Substitutions in an antibody Fv against flagellar protein FlhE

The target is flagellar protein FlhE from Enterobacterales: MKIVFWLLLTVPALAAAADGGWQASGAGPALSNRGVQVSSQPLRPAAPVGGTMTDVYWRYTLSAPAPTGLQVRLCSENRCVAIEGGSGMTRGLTNVAAGESLRFIWLAEGKGRLFPTLRVVSHEVMVNYH

The starting Fv, numbered sequentially along each chain, is: VH: EVQLVQSGAEVKKPGESLKISCKGSGYSLISKYVGWVRQMPGKGLEWMGDIYIYYSHIYYSEKFKVQVTISADKSISTAYLQWSSLKASDTAMYYCARRGGQMISAYAYWGQGTLVTVSS VL: DIVMTQTPLSLSVTPGQPASISCRSSQSIVEEFTDVFFHWYLQKPGQSPQLLIYEVSNRAEGVPDRFSGSGSGTDFTLKISRVEAEDVGVYYCMQLLEGLRTFGQGTKVEIK

Backbone model:
């Protein structure tokens, strides 16, 4: 009996019906100091979505070239992944609930001020889910 | 302003079933994880599980996975903790807790607790 | 499973003196950035737990600045610069990893 229900859940129509995506973007914060973490505002879907994440595409733009030692994380409510560069794709958030908010966290390693102040001009995600 | 309100204290006998509830007001619980935490008399806090109410996506503590059922009714913004057959060792305070705002995984809001007493 | 080990388990402090509580995770933070998911709670006598410090070092709303948190990797510390009578209770660290949470055993803080 349980095996029969499991086989029904593997029908291709269910997989196709679960596929979807959402996108969100915003203006980011300023980074004024090395050694101090700065977070974006959370990015979330405009309406509640079901399922779990698969591929997550991300991009952010800085007001100047990335400083040496810039560490960037993309975080859901339950998981963070390290990301490199100003844009890319990650599968490290696979199986996170598709409606969870995502935020970026920037940290420039070291001590002292960033001069001039580094601004995150924009940040965005595109989340695929099933 | 926003409170998590739990169902009242329960006195039960071994072998009975029980379902306790946690309801939010003023906030949309359906887009948040709500957790259950046990505190046995004189003991520390033990995490039991979290539920994302809208989709009933659940993380269980391995210890509690087969002992309790966590569920939700998104239409009334309510999470539940349920036993099919209570034991005397289930005597404890049970808290529900909600994560903080958009950026915080910490439990920022806590219910008042539900005392469950199981004795013969 | 993760084990969170608090030291000491009990602490008796003269009012106005500092206190320090350590928490060690059995899991390395480097792989998972567990500092984003590491928090401190206070349970005052007869009350529900309350959030004290979130994400290692950020004070929750209404928490006095005599409380500070620090740490990285597997080792985290909560400090109270000057203990007051209202600070009595049990302090818990907590870590979330891959959706799973673990509390430390608790540190009971009392006034001498």

All structures and outcomes described here are computed predictions, and real binding may differ.

1. Q: What is VH Met103Gly predicted to do to the interaction with the target? A: It tightens it greatly, and this variant becomes the parent sequence for the next step. In CDR-H3, the methionine lies against target Pro42 and Arg103, whereas glycine only grazes that area. VH Tyr59 gains contact with target Asn78, and VL Phe37 loses contact with target Glu77. The long side chain may have been keeping the neighbouring loops from settling.

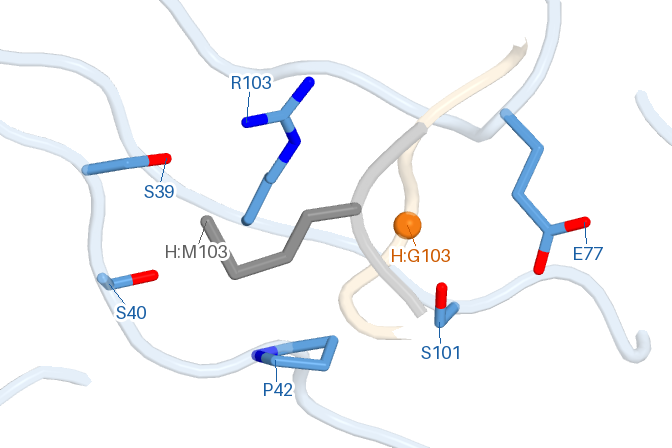
VH Met103Gly, with the old side chain in gray, the new residue in orange, and target residues including Pro42, Glu77 and Arg103 in blue. These views use one predicted model apiece and draw its polar contacts as dashes; the text counts only contacts that most of the models share.

2. Q: Would the Fv bind better or worse after VH Gly103Ser + VL Phe33Leu + VL Val36Ile? A: Much worse, the prediction suggests, so the parent sequence stays. The serine finds no lasting partner. In CDR-L1, VL Leu33 keeps target Arg73 but trades the Cys80 to Ala82 strand for Gln37, Gln71 and Leu107, while VL Ile36 trades target Cys80 for Ile105. The whole Fv shifts, and the salt bridge from VL Asp35 to target Arg73 breaks. No single substitution can be blamed.

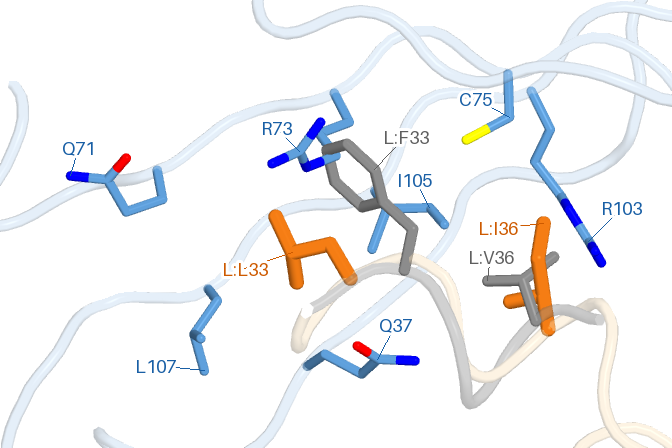
VL Phe33Leu + VL Val36Ile near target Gln37, Arg73, Cys75 and Ile105, with the old binder laid onto the new pose.

3. Q: How would VH Tyr33Lys + VL Glu55Gln change engagement with the target? A: It is expected to weaken sharply, and the pair is dropped. In the parent sequence, VH Tyr33 of CDR-H1 hydrogen-bonds to target Asn78 and Glu100, and VL Glu55 of CDR-L2 forms a salt bridge with target Arg103. The variant cannot be placed reliably. Lysine could in principle pair with a glutamate, but losing both an aromatic ring and an acidic charge may outweigh that.

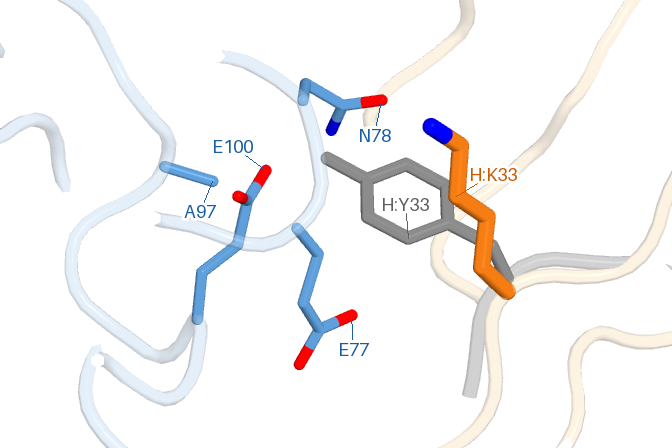
VH Tyr33Lys near target Asn78 and Glu100, with the variant laid onto the parent's pose.

4. Q: True or false: would VH Tyr33Asn + VL Phe33Ile outperform the parent sequence in binding? A: False, it is predicted to fall far short and is not kept. The parent's VH Tyr33 rests on target Glu100, and its VL Phe33 covers target Arg73 and Cys80 to Ala82. With both rings gone, no dependable arrangement emerges. Short asparagine and branched isoleucine probably cannot cover the same surfaces, though their separate effects are unknown.

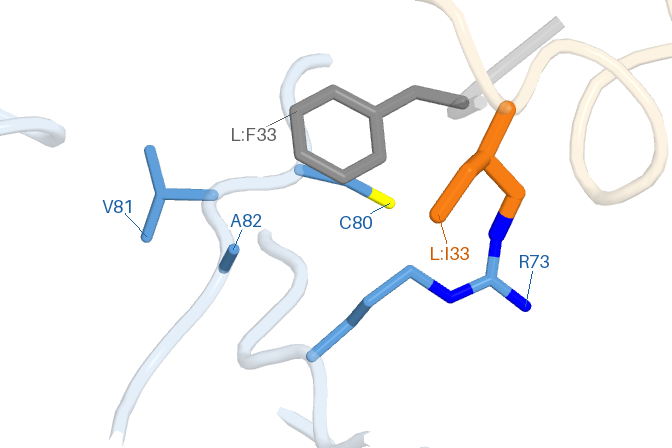
VL Phe33Ile beside target Arg73, Cys80, Val81 and Ala82.

5. Q: Does VL Asp35Gly + VL Val36Ile + VL Phe37Asn make the Fv stickier to the target? A: No, it is modelled as far less sticky, and the parent sequence stands. In the parent's CDR-L1, Asp35 pairs with target Arg73, Val36 touches target Cys75 and Cys80, and Phe37 lies along target Asn78 to Cys80. The variant's position is uncertain. Removing a charge and a broad ring, while adding flexible glycine, plausibly undoes this loop's fit.

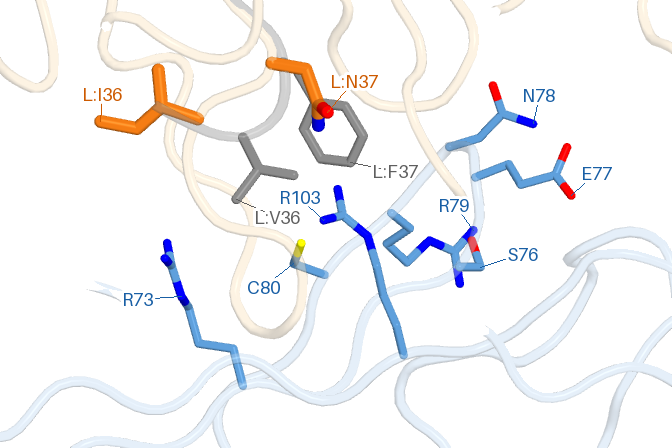
VL Val36Ile + VL Phe37Asn near target Asn78, Arg79 and Cys80, with the variant laid onto the parent's pose.

6. Q: What does VH Gln102Glu do to the interaction? A: Nothing notable; the predicted interaction holds, and the parent sequence is retained. Both side chains lean on target Pro42 from CDR-H3. Their shapes are nearly identical, and the added negative charge seems to bring no net benefit here.

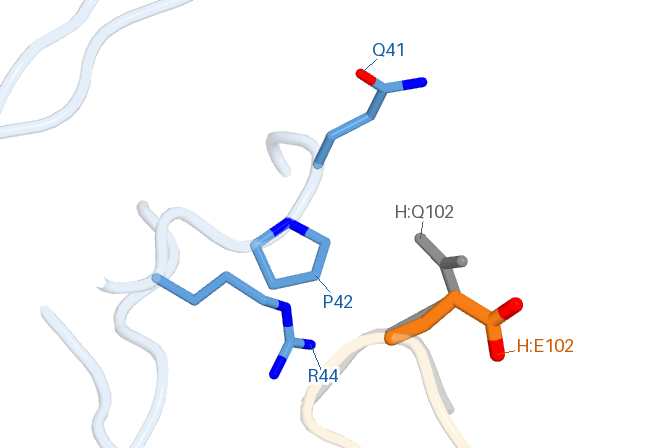
VH Gln102Glu beside target Gln41, Pro42 and Arg44.

7. Q: Would binding be better or worse after VH Arg99His + VH Gln102Tyr + VL Val36Met? A: Worse, by prediction, so these are set aside. In CDR-H3, VH Arg99 hydrogen-bonds to target Asn78 and the backbone of Glu77, while the shorter histidine bonds only to Glu77. VH Tyr102 adds contact with target Arg44, and VL Met36 with target Ile105. Elsewhere, VH Tyr55 lets go of target Val49, and VL Phe33 of target Cys80. The added packing apparently does not make up for the losses.

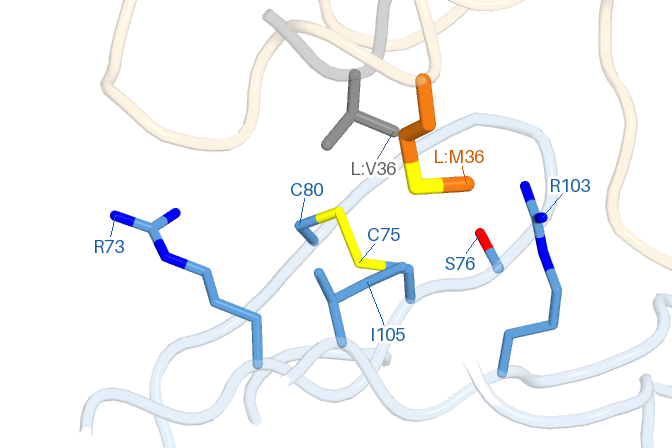
VL Val36Met among target Cys75, Cys80 and Ile105.

8. Q: How would VH Tyr52Leu + VH Gln102Trp + VL Phe37Thr alter engagement? A: Computed engagement weakens greatly, and the parent sequence stays. Beforehand, VH Tyr52 in CDR-H2 just brushes target Gly99, VH Gln102 meets target Pro42, and VL Phe37 spans target Asn78 to Cys80. Afterwards, there is no trustworthy placement. Tryptophan may crowd the interface, or threonine may leave the ring's patch uncovered, but this step cannot separate the causes.

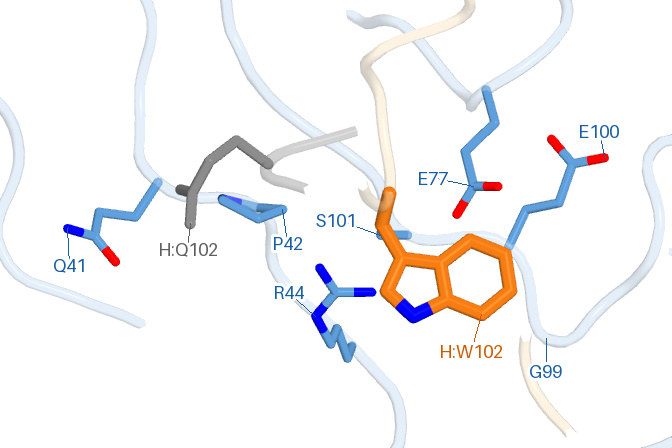
VH Gln102Trp near target Pro42, Arg44 and Glu77, with the variant laid onto the parent's pose.

9. Q: True or false: would VH Tyr59Asp bind better than the parent sequence? A: False, it is expected to bind far worse, and tyrosine is retained. This CDR-H2 ring sits against target Asn78, and with aspartate the Fv finds no convincing position. The cause could be lost packing, or a new negative charge in the vicinity of target Glu100.

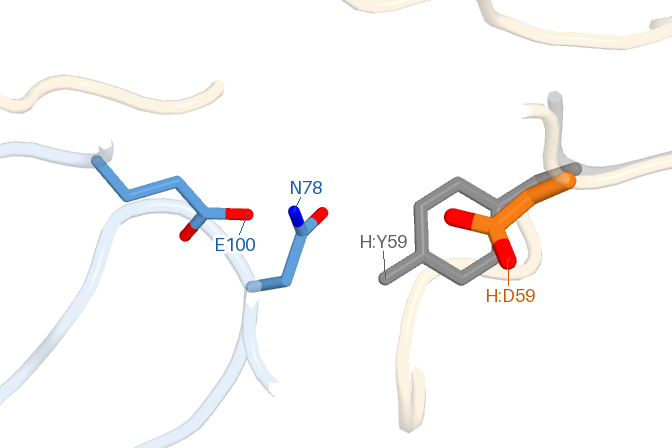
VH Tyr59Asp with target Asn78 and Glu100.

10. Q: Does VH Tyr59Gly make the Fv stickier? A: No, far less sticky in the model, so it is discarded. The ring that meets target Asn78 is again removed, and again the complex is uncertain. Since glycine carries no charge, loss of the tyrosine itself is the simplest explanation for both results at this position.

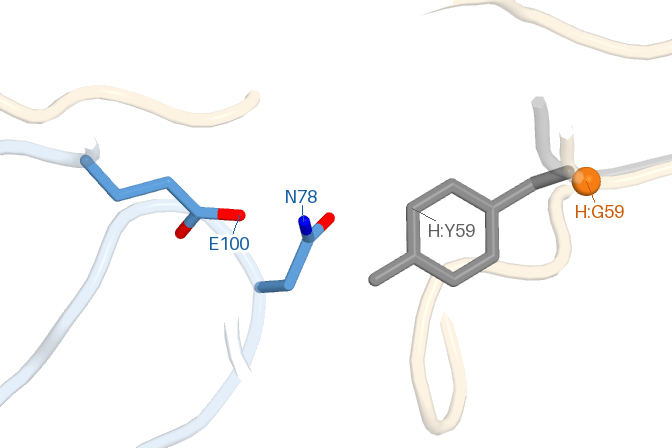
VH Tyr59Gly with target Asn78 and Glu100.

11. Q: What does VH Tyr55Phe + VH His57Asn + VL Asp35His do to the interaction? A: It is predicted to loosen it severely, leaving the parent sequence in place. In CDR-H2, VH Tyr55 hydrogen-bonds to the backbone of target Val49 and Gly50, while VH His57 has no consistent partner. The variant's contacts cannot be read with confidence. Phenylalanine lacks the bonding hydroxyl, and histidine cannot supply the negative charge that VL Asp35 offers target Arg73, so either loss may contribute.

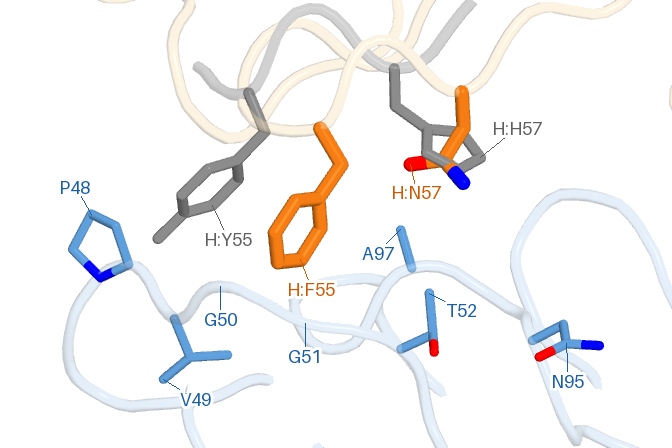
VH Tyr55Phe + VH His57Asn near target Val49, Gly50, Asn95 and Ala97.

12. Q: Would the Fv bind better or worse after VH Tyr55Ser + VH Gln102Glu + VL Val36Leu? A: Better, according to the prediction, and this becomes the parent sequence. VH Ser55 gives up tyrosine's backbone hydrogen bonds and only skims target Gly50, Gly51 and Ala97. VH Glu102 forms a salt bridge with target Arg44, and VL Leu36 leaves target Cys80 for Arg103 and Ile105. VH Ile30 now reaches target Pro48, and VH Tyr52 settles on target Ala97 and Gly99, although VL Phe33 loses some packing and VL Asp35 its salt bridge. The glutamate alone is neutral in step 6, so the gain presumably involves the other substitutions or the combination.

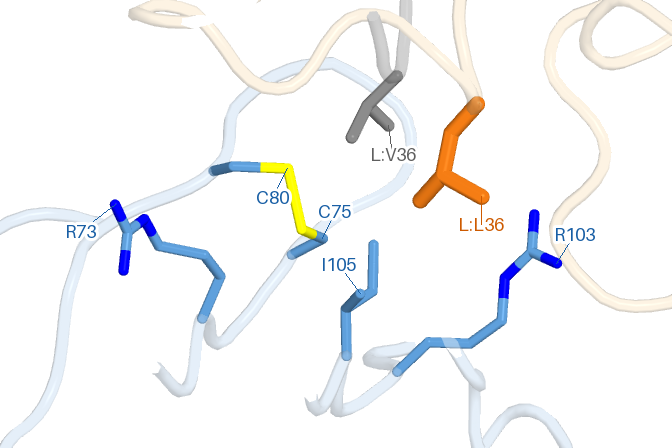
VL Val36Leu among target Cys75, Cys80, Arg103 and Ile105.

13. Q: How would VH Ser55Asn + VL Leu36Phe change engagement? A: It weakens modelled engagement, and neither substitution is carried forward. VH Asn55 gains a hydrogen bond to the backbone of target Gly51. VL Phe36 keeps target Arg103 and Ile105 but loses Cys75, and VH Ile30 parts from target Pro48. The rigid ring may fit less well than leucine, and a new hydrogen bond need not repay the cost of displacing water.

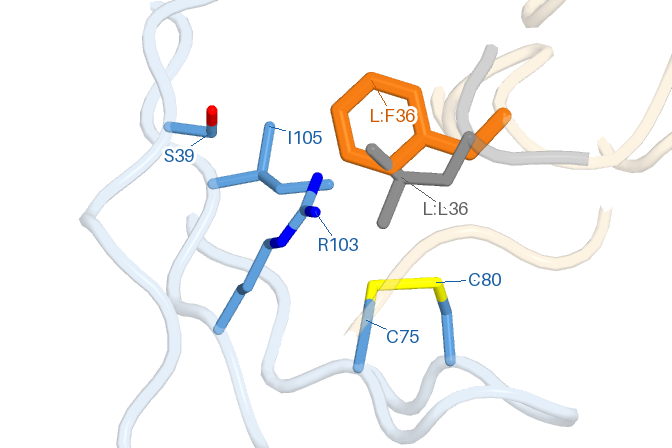
VL Leu36Phe among target Cys75, Arg103 and Ile105.

14. Q: True or false: would VH Lys32Arg + VL Leu36Val outperform the parent sequence? A: True, it is predicted to bind better and becomes the new parent. Back to valine, VL position 36 touches target Cys80 in place of Cys75, Arg103 and Ile105. VL Asp35 recovers its salt bridge with target Arg73, and VL Phe33 its contact with target Val81. In CDR-H1, VH Lys32 has no regular partner, while arginine sits near the like-charged target Arg44, which does not explain a gain. The smaller valine may let CDR-L1 seat better, but its effect is not isolated.

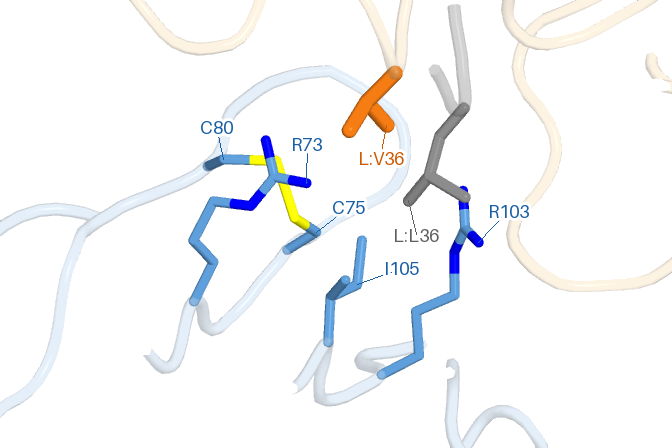
VL Leu36Val among target Arg73, Cys75, Cys80 and Ile105.

15. Q: Does VH Tyr33Lys + VL Asp35Tyr + VL Val36Ser make the Fv stickier? A: No, it is expected to be much less sticky, and the parent sequence remains. The original residues supply, in order, hydrogen bonds to target Asn78 and Glu100, a salt bridge to target Arg73, and nonpolar contact with target Cys80. No reliable complex is found for the variant. Each replacement changes the chemistry behind one of those contacts, so any could contribute.

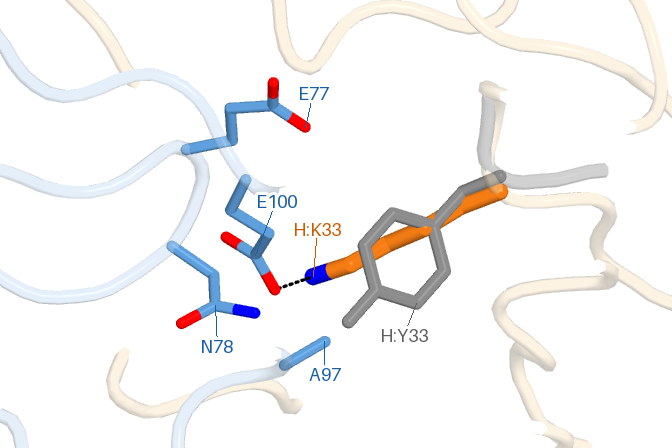
VH Tyr33Lys beside target Glu77, Asn78, Ala97 and Glu100.

16. Q: What does VH Ser55Phe + VH Arg99Lys do to the interaction? A: It loosens the computed interaction greatly, and the pair is dropped. In the parent sequence, VH Ser55 lightly touches target Gly50 and Gly51, and VH Arg99 bonds to target Asn78 and the Glu77 backbone. The variant's placement is unresolved. Lysine keeps the charge but lacks arginine's forked array of hydrogen-bond donors, which may matter, as may the bulk of phenylalanine.

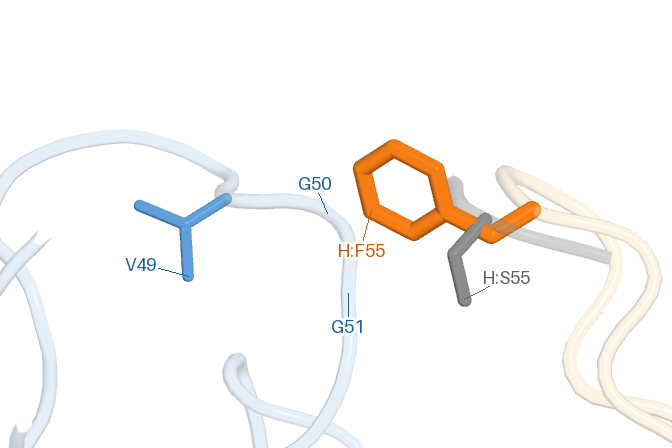
VH Ser55Phe beside target Val49, Gly50 and Gly51.

The best design comes from step 14 and differs from the start by VH Lys32Arg + VH Tyr55Ser + VH Gln102Glu + VH Met103Gly. It has a confidently modelled interface and is predicted to bind far better than the starting Fv: VH: EVQLVQSGAEVKKPGESLKISCKGSGYSLISRYVGWVRQMPGKGLEWMGDIYIYSSHIYYSEKFKVQVTISADKSISTAYLQWSSLKASDTAMYYCARRGGEGISAYAYWGQGTLVTVSS VL: DIVMTQTPLSLSVTPGQPASISCRSSQSIVEEFTDVFFHWYLQKPGQSPQLLIYEVSNRAEGVPDRFSGSGSGTDFTLKISRVEAEDVGVYYCMQLLEGLRTFGQGTKVEIK

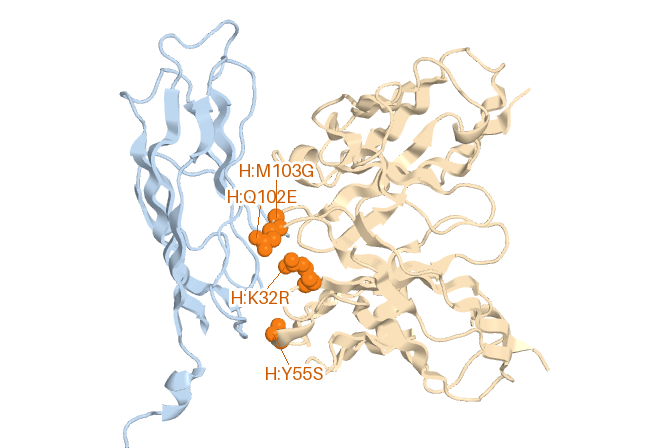
The whole final complex, with the target in pale blue, the binder in pale orange, and side chains that differ from the start as orange spheres.

The predictions favor a binder that surrounds target Asn78, with hydrogen bonds from VH Tyr33 and VH Arg99 and packing from VH Tyr59, VL Phe37 and VL Leu96. Of these, only VH Tyr59 is tested alone. Around target Cys80, they favor an aromatic VL Phe33 and a compact, nonpolar VL Val36. Acidic VL Asp35, Glu55 and Glu98 complement target Arg73, Arg103 and Arg79, respectively.

The clearest predicted gain comes from glycine in place of methionine at VH 103, while VH 55 accepts a small serine and VH 102 takes glutamine or glutamate. The predictions argue against stripping away the tyrosine at VH 59 and, on the evidence of combined substitutions, against replacing the rings at VH 33, VL 33 and VL 37, the arginine at VH 99, or the acids at VL 35 and VL 55.